The binder covered a patch of strands and neighbouring loops on its target, an (S)-ureidoglycine aminohydrolase cupin domain-containing protein from Actinomycetes. The patch combined threonines, glycines and small hydrophobic side chains with a histidine and a few charged residues. Against it lay the strands of a 77-residue minibinder.

Target sequence: MSSIRKFDPKTIAVESKPRDDSDAQVWANRLYTSADEKQFHGVWQAAPGVHANLPGQETVVVLEGRATVTGQNGASIDVAAGDLVFVDAGEVATWTVHEQLRKVFVINTP

Starting binder: QAKLEKVKLTEKEFEKKLKELLKKYKLEIVKETSIEPDLGYYHYLLKNKDITVNLFVRVREEDGKKKITLYIVIFSN

Predicted structure:
């Protein structure tokens, strides 16, 4: 049995996530979780602020907003709508969001 | 391994914390960047032989006082 699904990631509803004493609000909609629960795909949105992750590999398409993504050795890139971003497994990427950002994420853990 | 900490500080507490990191742990400031100065975001890259420390700093003023949120991300080299 197979299923084919289509979404508009720019407009799909996202749900607020509990704030853990952050100065920034986060929303998400996890649209896919693999059977072994090691892959997670969806849409993520954040208000301006600092957001750090300790994930596996992540692939991102930025839909709206802009941010600076800083790796563990301090190297950084600026990202904006239209950008494709890869974070290798093991890299702790810090996202400093400058304008409310919406992204498609594809997360793979080993 | 990476370690992440979030700390809320006054301006004086942040200045003290930074001096402690530099002196006690013999860290050197390798890079200092104003990521988004209009929103008060700054980044310090500190290193020694053994570790790399990224400080992400958010500075806000509330009632004439500076309040600092400090994110500390530590990696072993």
């Amino acid at each position: 049995m197979s299923s084919i699904r289509k979404f508009d990631p720019k407009t799909i509803a996202v749900e607020s996530k509990p704030r853990d004493d952050s100065d920034a609000q986060v929303w998400a909609n996890r649209l896919y979780t693999s059977a072994d629960e090691k892959q997670f795909h969806g849409v993520w949105q954040a208000a301006p602020g600092v957001h750090a992750n300790l994930p596996g590999q992540e692939t991102v398409v930025v839909l709206e907003g802009r941010a600076t993504v800083t790796g563990q050795n301090g190297a950084s890139i600026d990202v904006a709508a239209g950008d494709l971003v890869f974070v290798d497994a093991g890299e702790v990427a810090t996202w400093t969001v400058h304008e409310q950002l919406r992204k498609v994420f594809v997360i793979n853990t080993p | 391994q990476a370690k992440l900490e979030k700390v809320k500080l006054t301006e004086k507490e942040f200045e003290k914390k930074l001096k402690e990191l530099l002196k006690k742990y013999k860290l050197e400031i390798v890079k200092e960047t104003s990521i988004e100065p209009d929103l008060g975001y700054y980044h310090y890259l500190l290193k020694n032989k053994d570790i790399t420390v990224n400080l992400f700093v958010r500075v806000r003023e509330e009632d004439g006082k500076k309040k600092i949120t400090l994110y500390i991300v530590i990696f072993s080299n």

All structures and shifts in binding described here were computed, and none was checked by experiment.

In the starting model, binder Phe56 rested on target Val50, Thr70 and Thr94, while binder Tyr41 and Tyr71 hydrogen-bonded to the target's Gly49 backbone and Asp23, respectively. Binder Glu36 lay against target His98, and binder Leu4 against target Ala52. Each trial altered the template, meaning the best design so far, and was compared with it.

Trial 1 introduced Ile35Lys + His43Asn, and the design ranked lower. Binder Ile35 had packed against target Thr68, while binder His43 had only grazed target Thr70 and Gly74. The variant could not be placed reliably on the target. Replacing a hydrophobic contact with a charged side chain may have been costly, but neither change was tested alone.

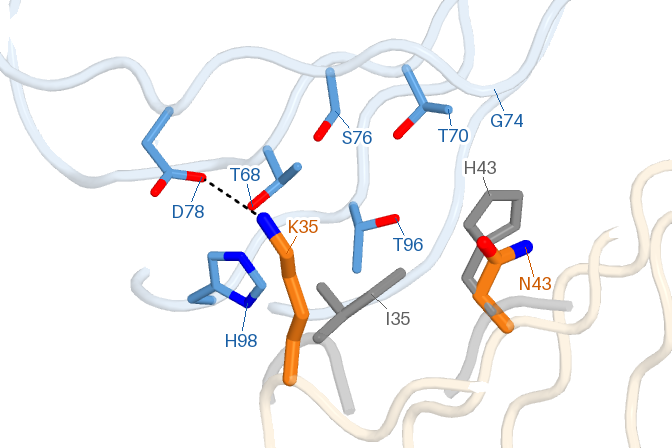
Ile35Lys + His43Asn near target Thr68, Thr70 and Gly74, with old side chains in gray, new ones in orange and target residues in blue. Each close-up shows one of several predicted models, with close polar atoms joined by dashes; the discussion ignores those that don't recur across predictions.

With Lys6Arg + Leu45Ala in trial 2, predicted affinity decreased. Binder Lys6 had skimmed the target loop from Asp20 to Asp23, and binder Leu45 had covered target Asn73 and Gly74. Arginine keeps the charge whereas alanine removes most of a side chain, so lost packing is a plausible cause, although no trustworthy model of the complex emerged to support it.

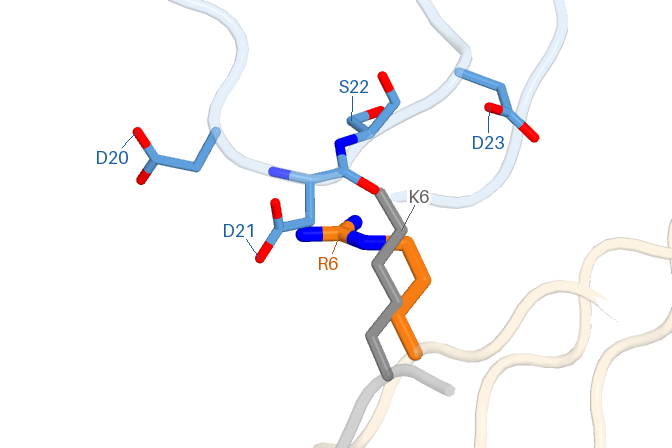
Lys6Arg beside target Asp20, Asp21, Ser22 and Asp23.

Trial 3, Glu36Trp, ranked lower. The binder's glutamate had formed a salt bridge with target Arg66 as well as touching target His98. The variant's binding geometry was uncertain, but tryptophan cannot form that salt bridge, and its large ring may also have been hard to accommodate.

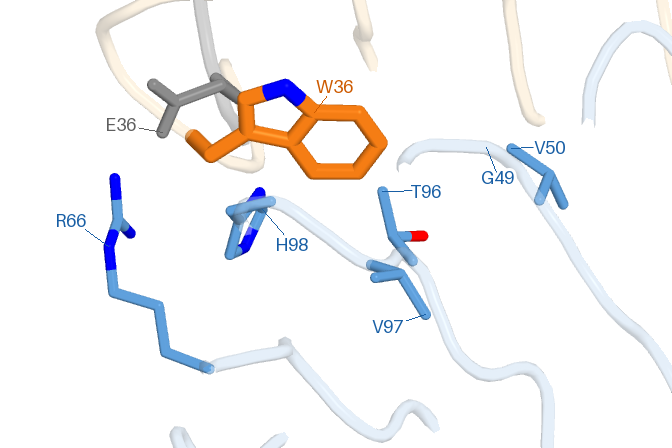
Glu36Trp, overlaid on the template's pose, near target Arg66, Thr96 and His98.

Arg60Gln, in trial 4, left predicted affinity about the same. Binder Arg60 had only brushed target Asp23, and glutamine found no lasting partner. The positive charge apparently contributed little in this template.

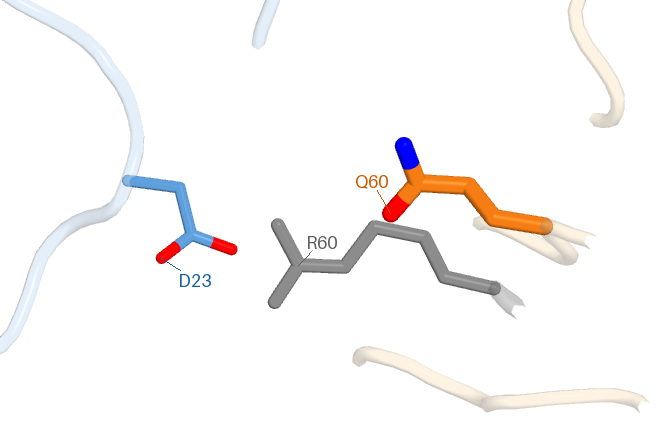
Arg60Gln beside target Asp23.

Trial 5 tried Arg60Lys, which ranked about level with the template. Lysine kept the charge but made no persistent contact with the target, again suggesting a peripheral position. Neither replacement was carried forward.

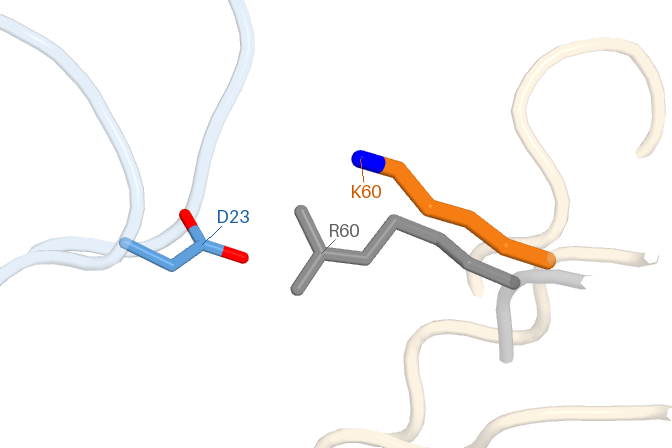
Arg60Lys beside target Asp23.

In trial 6, Glu36Gly + Asn54Tyr made the modelled interface deteriorate. Glycine removed the binder side chain that had paired with target Arg66, and tyrosine replaced the amide that had hydrogen-bonded to the backbone of target Gln72. Either loss could have mattered, and the complex was too uncertain to reveal new contacts.

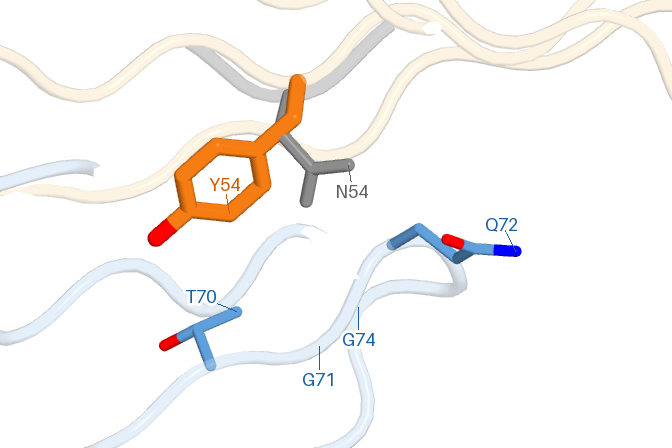
Asn54Tyr, overlaid on the template's pose, near target Thr70, Gly71, Gln72 and Gly74.

Trial 7 combined Leu4Ile + Glu36Asp, and predicted affinity increased greatly. Binder Ile4 kept the contact with target Ala52 and also reached target Val92. Binder Asp36, one methylene shorter than glutamate, gave up the salt bridge to target Arg66 and hydrogen-bonded to target His98 while still lying against it. Isoleucine, branched at its beta carbon, suits a strand, and a short acid has little flexibility to lose on binding. Either change or both could explain the gain, and this variant became the template.

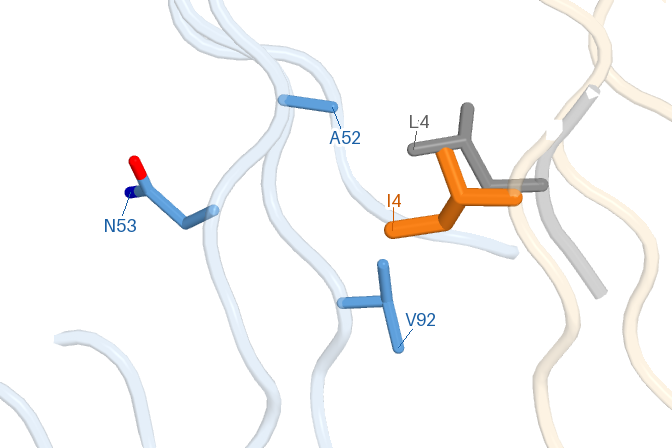
Leu4Ile among target Ala52, Asn53 and Val92.

Ile4Val, in trial 8, made no appreciable difference to the ranking. The binder's valine stayed on target Ala52 and touched target Leu54 in place of Val92. This hydrophobic patch seemed to accept either beta-branched residue, and the template kept Ile4.

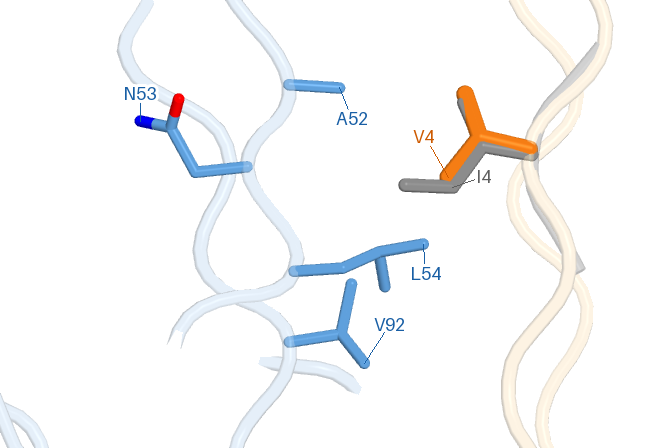
Ile4Val among target Ala52, Asn53, Leu54 and Val92.

Trial 9 paired Lys6Arg + Phe56Arg and ranked far lower. In the template, binder Lys6 lay against target Asp21, and binder Phe56 spanned target Val50, Thr70 and Thr94. No dependable arrangement was found for the variant. Putting a charge where an aromatic ring had covered methyl-bearing side chains seems the likelier cause, though the pairing leaves that unproven.

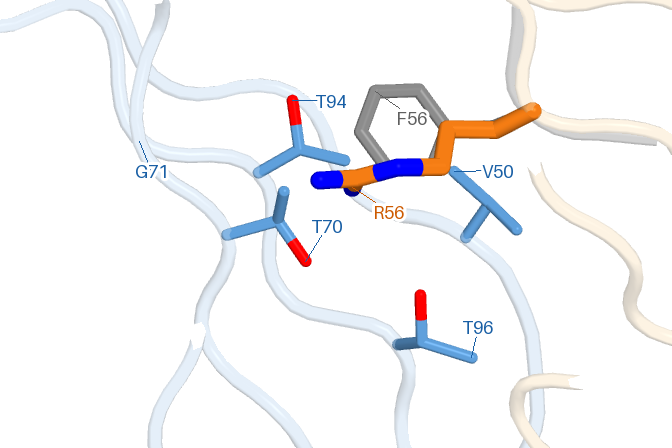
Phe56Arg, overlaid on the template's pose, near target Val50, Thr70 and Thr94.

With Tyr71Ile in trial 10, the modelled interface improved. In the template, binder Tyr71 had packed against target Val50 and hydrogen-bonded to its backbone. Isoleucine lost the bond, kept the packing and added a contact with target Ser22. Elsewhere, binder Ile4 gained target Leu54, while binder Ala2 left target Val92. A compact hydrophobic residue may have let the strands settle more comfortably, and the change was carried forward.

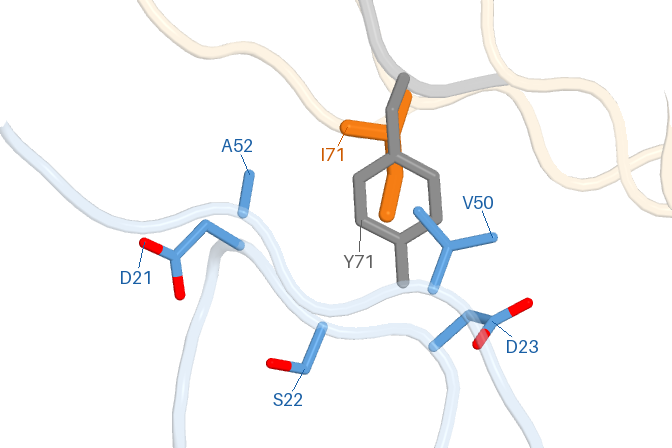
Tyr71Ile near target Ser22, Asp23 and Val50.

Trial 11 made the change Tyr41Phe, and predicted affinity increased. Without the hydroxyl, the binder's ring lost its hydrogen bond to the backbone of target Gly49, but it stayed on target Gly49, Val50 and Thr96 and added Pro48. Binder Arg58 and Arg60 also gained hydrogen bonds to the backbones of target Pro48 and Asp23, respectively. A hydroxyl must shed water to enter an interface, and this one may not have repaid that cost. Phe41 joined the template.

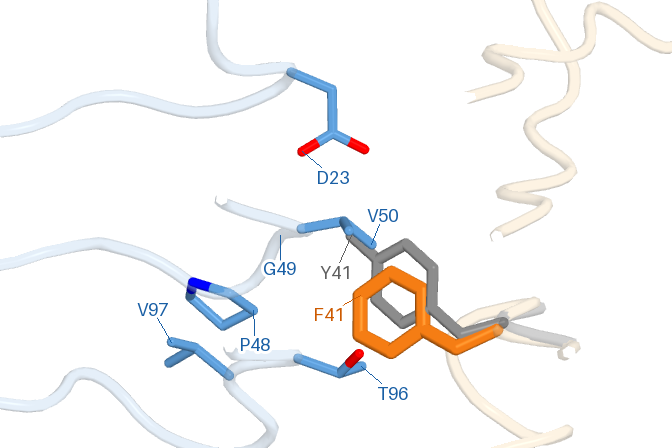
Tyr41Phe near target Pro48, Gly49, Val50 and Thr96.

Trial 12 applied Arg60Lys to this template, and the modelled interface held steady. Lysine preserved the binder's hydrogen bond to the backbone of target Asp23 and also packed against that residue. Either long, basic side chain appeared able to serve, and Arg60 stayed.

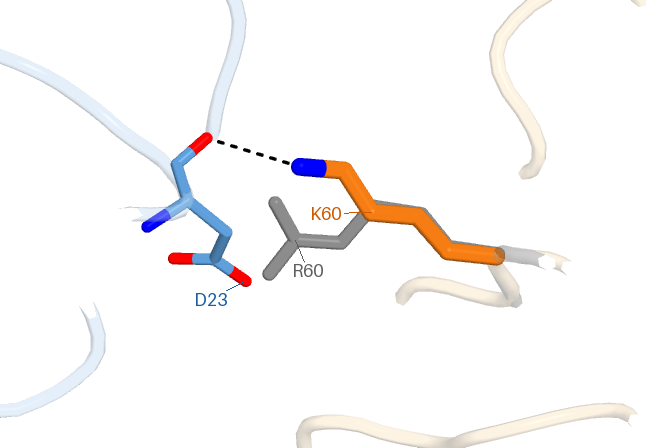
Arg60Lys next to target Asp23.

Asp36Gln + Thr52Tyr, in trial 13, decreased predicted affinity sharply. Binder Gln36 still touched and hydrogen-bonded to target His98, and binder Tyr52 lay on target Gln72 and Asn73, which threonine had hardly reached. Binder Ala2 gained target Pro55, but binder Ile4, Ile35 and Leu39 lost their respective contacts with target Val92, Thr68 and His98. The pair thus appeared to disturb packing beyond the changed sites.

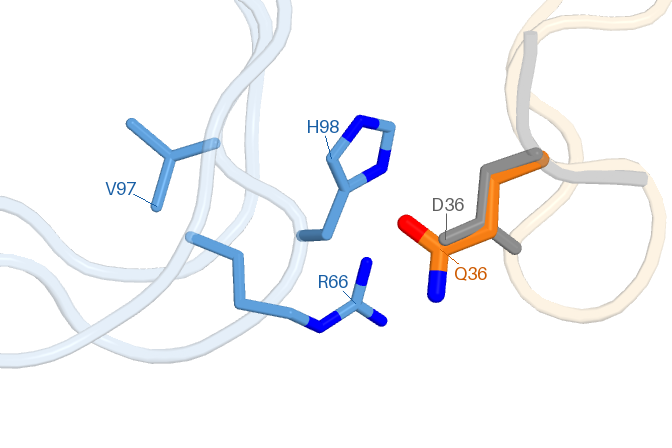
Asp36Gln near target Arg66, Val97 and His98.

Trial 14 tested Asp36Gln alone, and it ranked far lower, so this change sufficed for a large drop. The hydrogen bond to target His98 survived, yet binder Ile35, Leu39 and Leu45 came away from target Thr68, His98 and Asn73, respectively. New contacts from binder Ala2, Leu39 and Thr52 to target Val92, Pro48 and Asn73 evidently did not compensate. The longer, neutral side chain may have shifted the binder while giving up a useful negative charge near target His98 and Arg66.

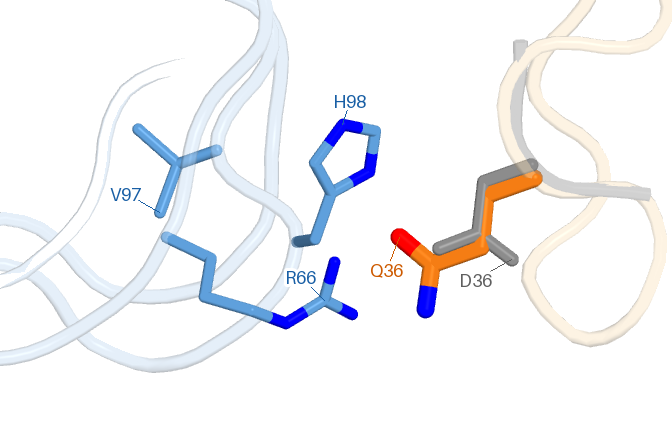
Asp36Gln as a single change, with target Arg66, Val97 and His98.

In trial 15, with Asp36Leu + Leu45Ile, the modelled interface deteriorated badly. Binder Leu36 packed against target Gly49, Thr96 and His98 but offered no side-chain hydrogen bond. Binder Ile45 scarcely reached target Gly74, where leucine had covered both it and Asn73. Binder Lys31 lost its bond to the target Gly74 backbone, and binder Ile35 and Leu39 again left target Thr68 and His98. The resemblance to trial 14 suggests a cost from losing the aspartate, though both changes may have contributed.

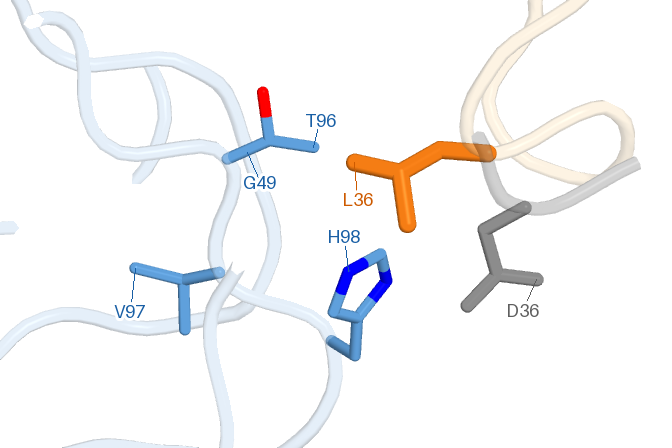
Asp36Leu near target Gly49, Thr96, Val97 and His98.

Trial 16, Ile4Leu + Ile35Val, ranked lower. Binder Val35 kept the contacts with target Thr68 and Thr96. Binder residue 4, however, left target Ala52, Asn53, Leu54 and Val92 for Asp21. Binder Ile71 ceded target Val50 to binder Ile72, and binder Arg58 lost its bond to target Pro48. This rearrangement fits a preference for beta branching at position 4, without ruling out a cost from the valine.

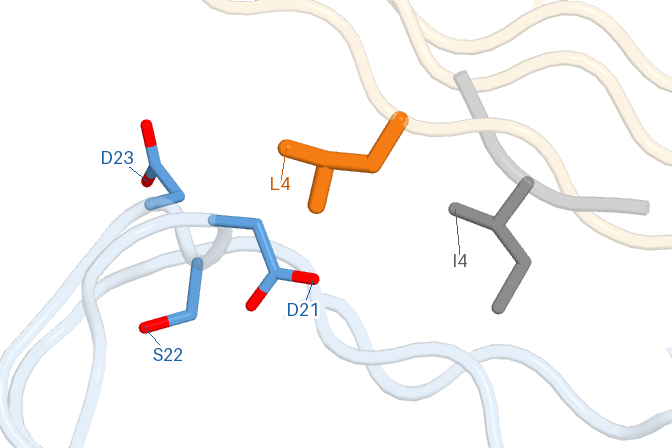
Ile4Leu near target Asp21, Ser22 and Asp23, with the template overlaid on the variant's pose.

After Lys6Gln in trial 17, predicted affinity was essentially unchanged. Binder Lys6 had hydrogen-bonded to the backbone of target Ser22, whereas glutamine made only glancing contact with that loop. The bond seemed to be worth little, perhaps because water could replace it, and the template kept its lysine.

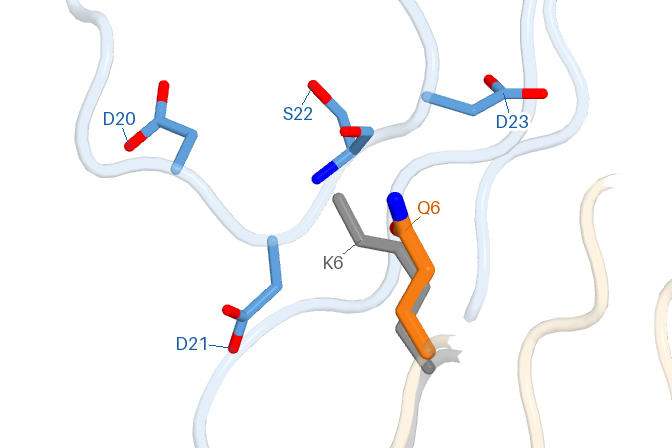
Lys6Gln beside target Asp20, Asp21, Ser22 and Asp23.

Trial 18 introduced Phe41Tyr + Phe56Leu, and predicted affinity decreased. Binder Tyr41 hydrogen-bonded to the backbones of target Gly49 and Val97 but no longer touched Pro48. Binder Leu56 retained target Thr94 while losing Val50 and Thr70, and binder Arg60 lost its bond to target Asp23. Tyrosine had already ranked below phenylalanine at position 41, so the cost of the smaller side chain at position 56 could not be separated out.

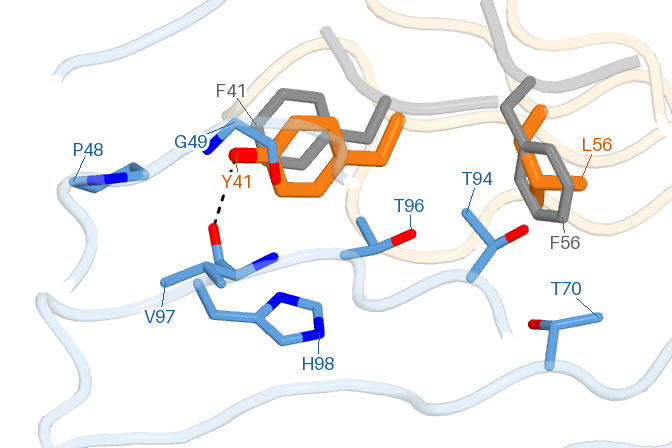
Phe41Tyr + Phe56Leu near target Pro48, Gly49, Thr70, Thr94 and Val97.

The best design overall was the template from trial 11. It carried Leu4Ile + Glu36Asp + Tyr41Phe + Tyr71Ile, ranked far higher than the start and had a confidently modelled interface.

Final binder: QAKIEKVKLTEKEFEKKLKELLKKYKLEIVKETSIDPDLGFYHYLLKNKDITVNLFVRVREEDGKKKITLIIVIFSN

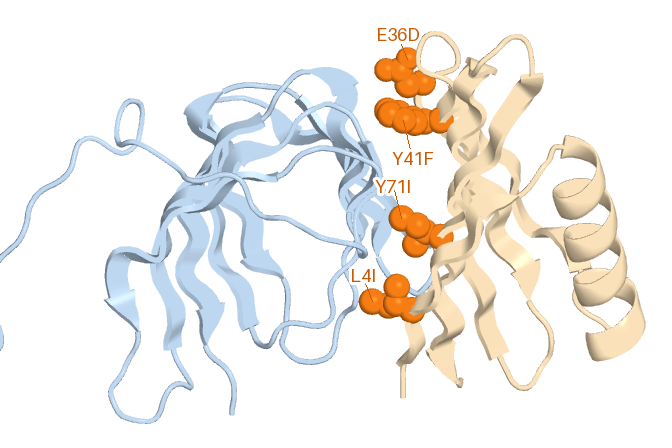
The final complex, with the target in pale blue, the binder in pale orange and the side chains that differ from the start as orange spheres.

Against this target, the predictions favored well-fitted hydrophobic side chains together with a short acid. That acid was binder Asp36, facing target His98, where even a glutamine that kept the hydrogen bond ranked far lower. They favored phenylalanine at binder position 41, over target Pro48, Gly49, Val50 and Thr96, and isoleucine at binder position 71, against target Val50. At binder position 4, isoleucine or valine suited the patch around target Ala52.

Paired changes gave less direct support for keeping binder Phe56 over target Val50, Thr70 and Thr94, binder Ile35 on target Thr68, and binder Leu45 and Asn54 along target Gln72 to Gly74. Binder positions 6 and 60 tolerated the polar replacements tried singly. The predictions argued against neutral or bulky residues at binder position 36, against tyrosine at 41 or 71 despite its extra hydrogen bonding and, more tentatively, against putting a charge at 35 or 56 or trimming the side chains at 45 and 56.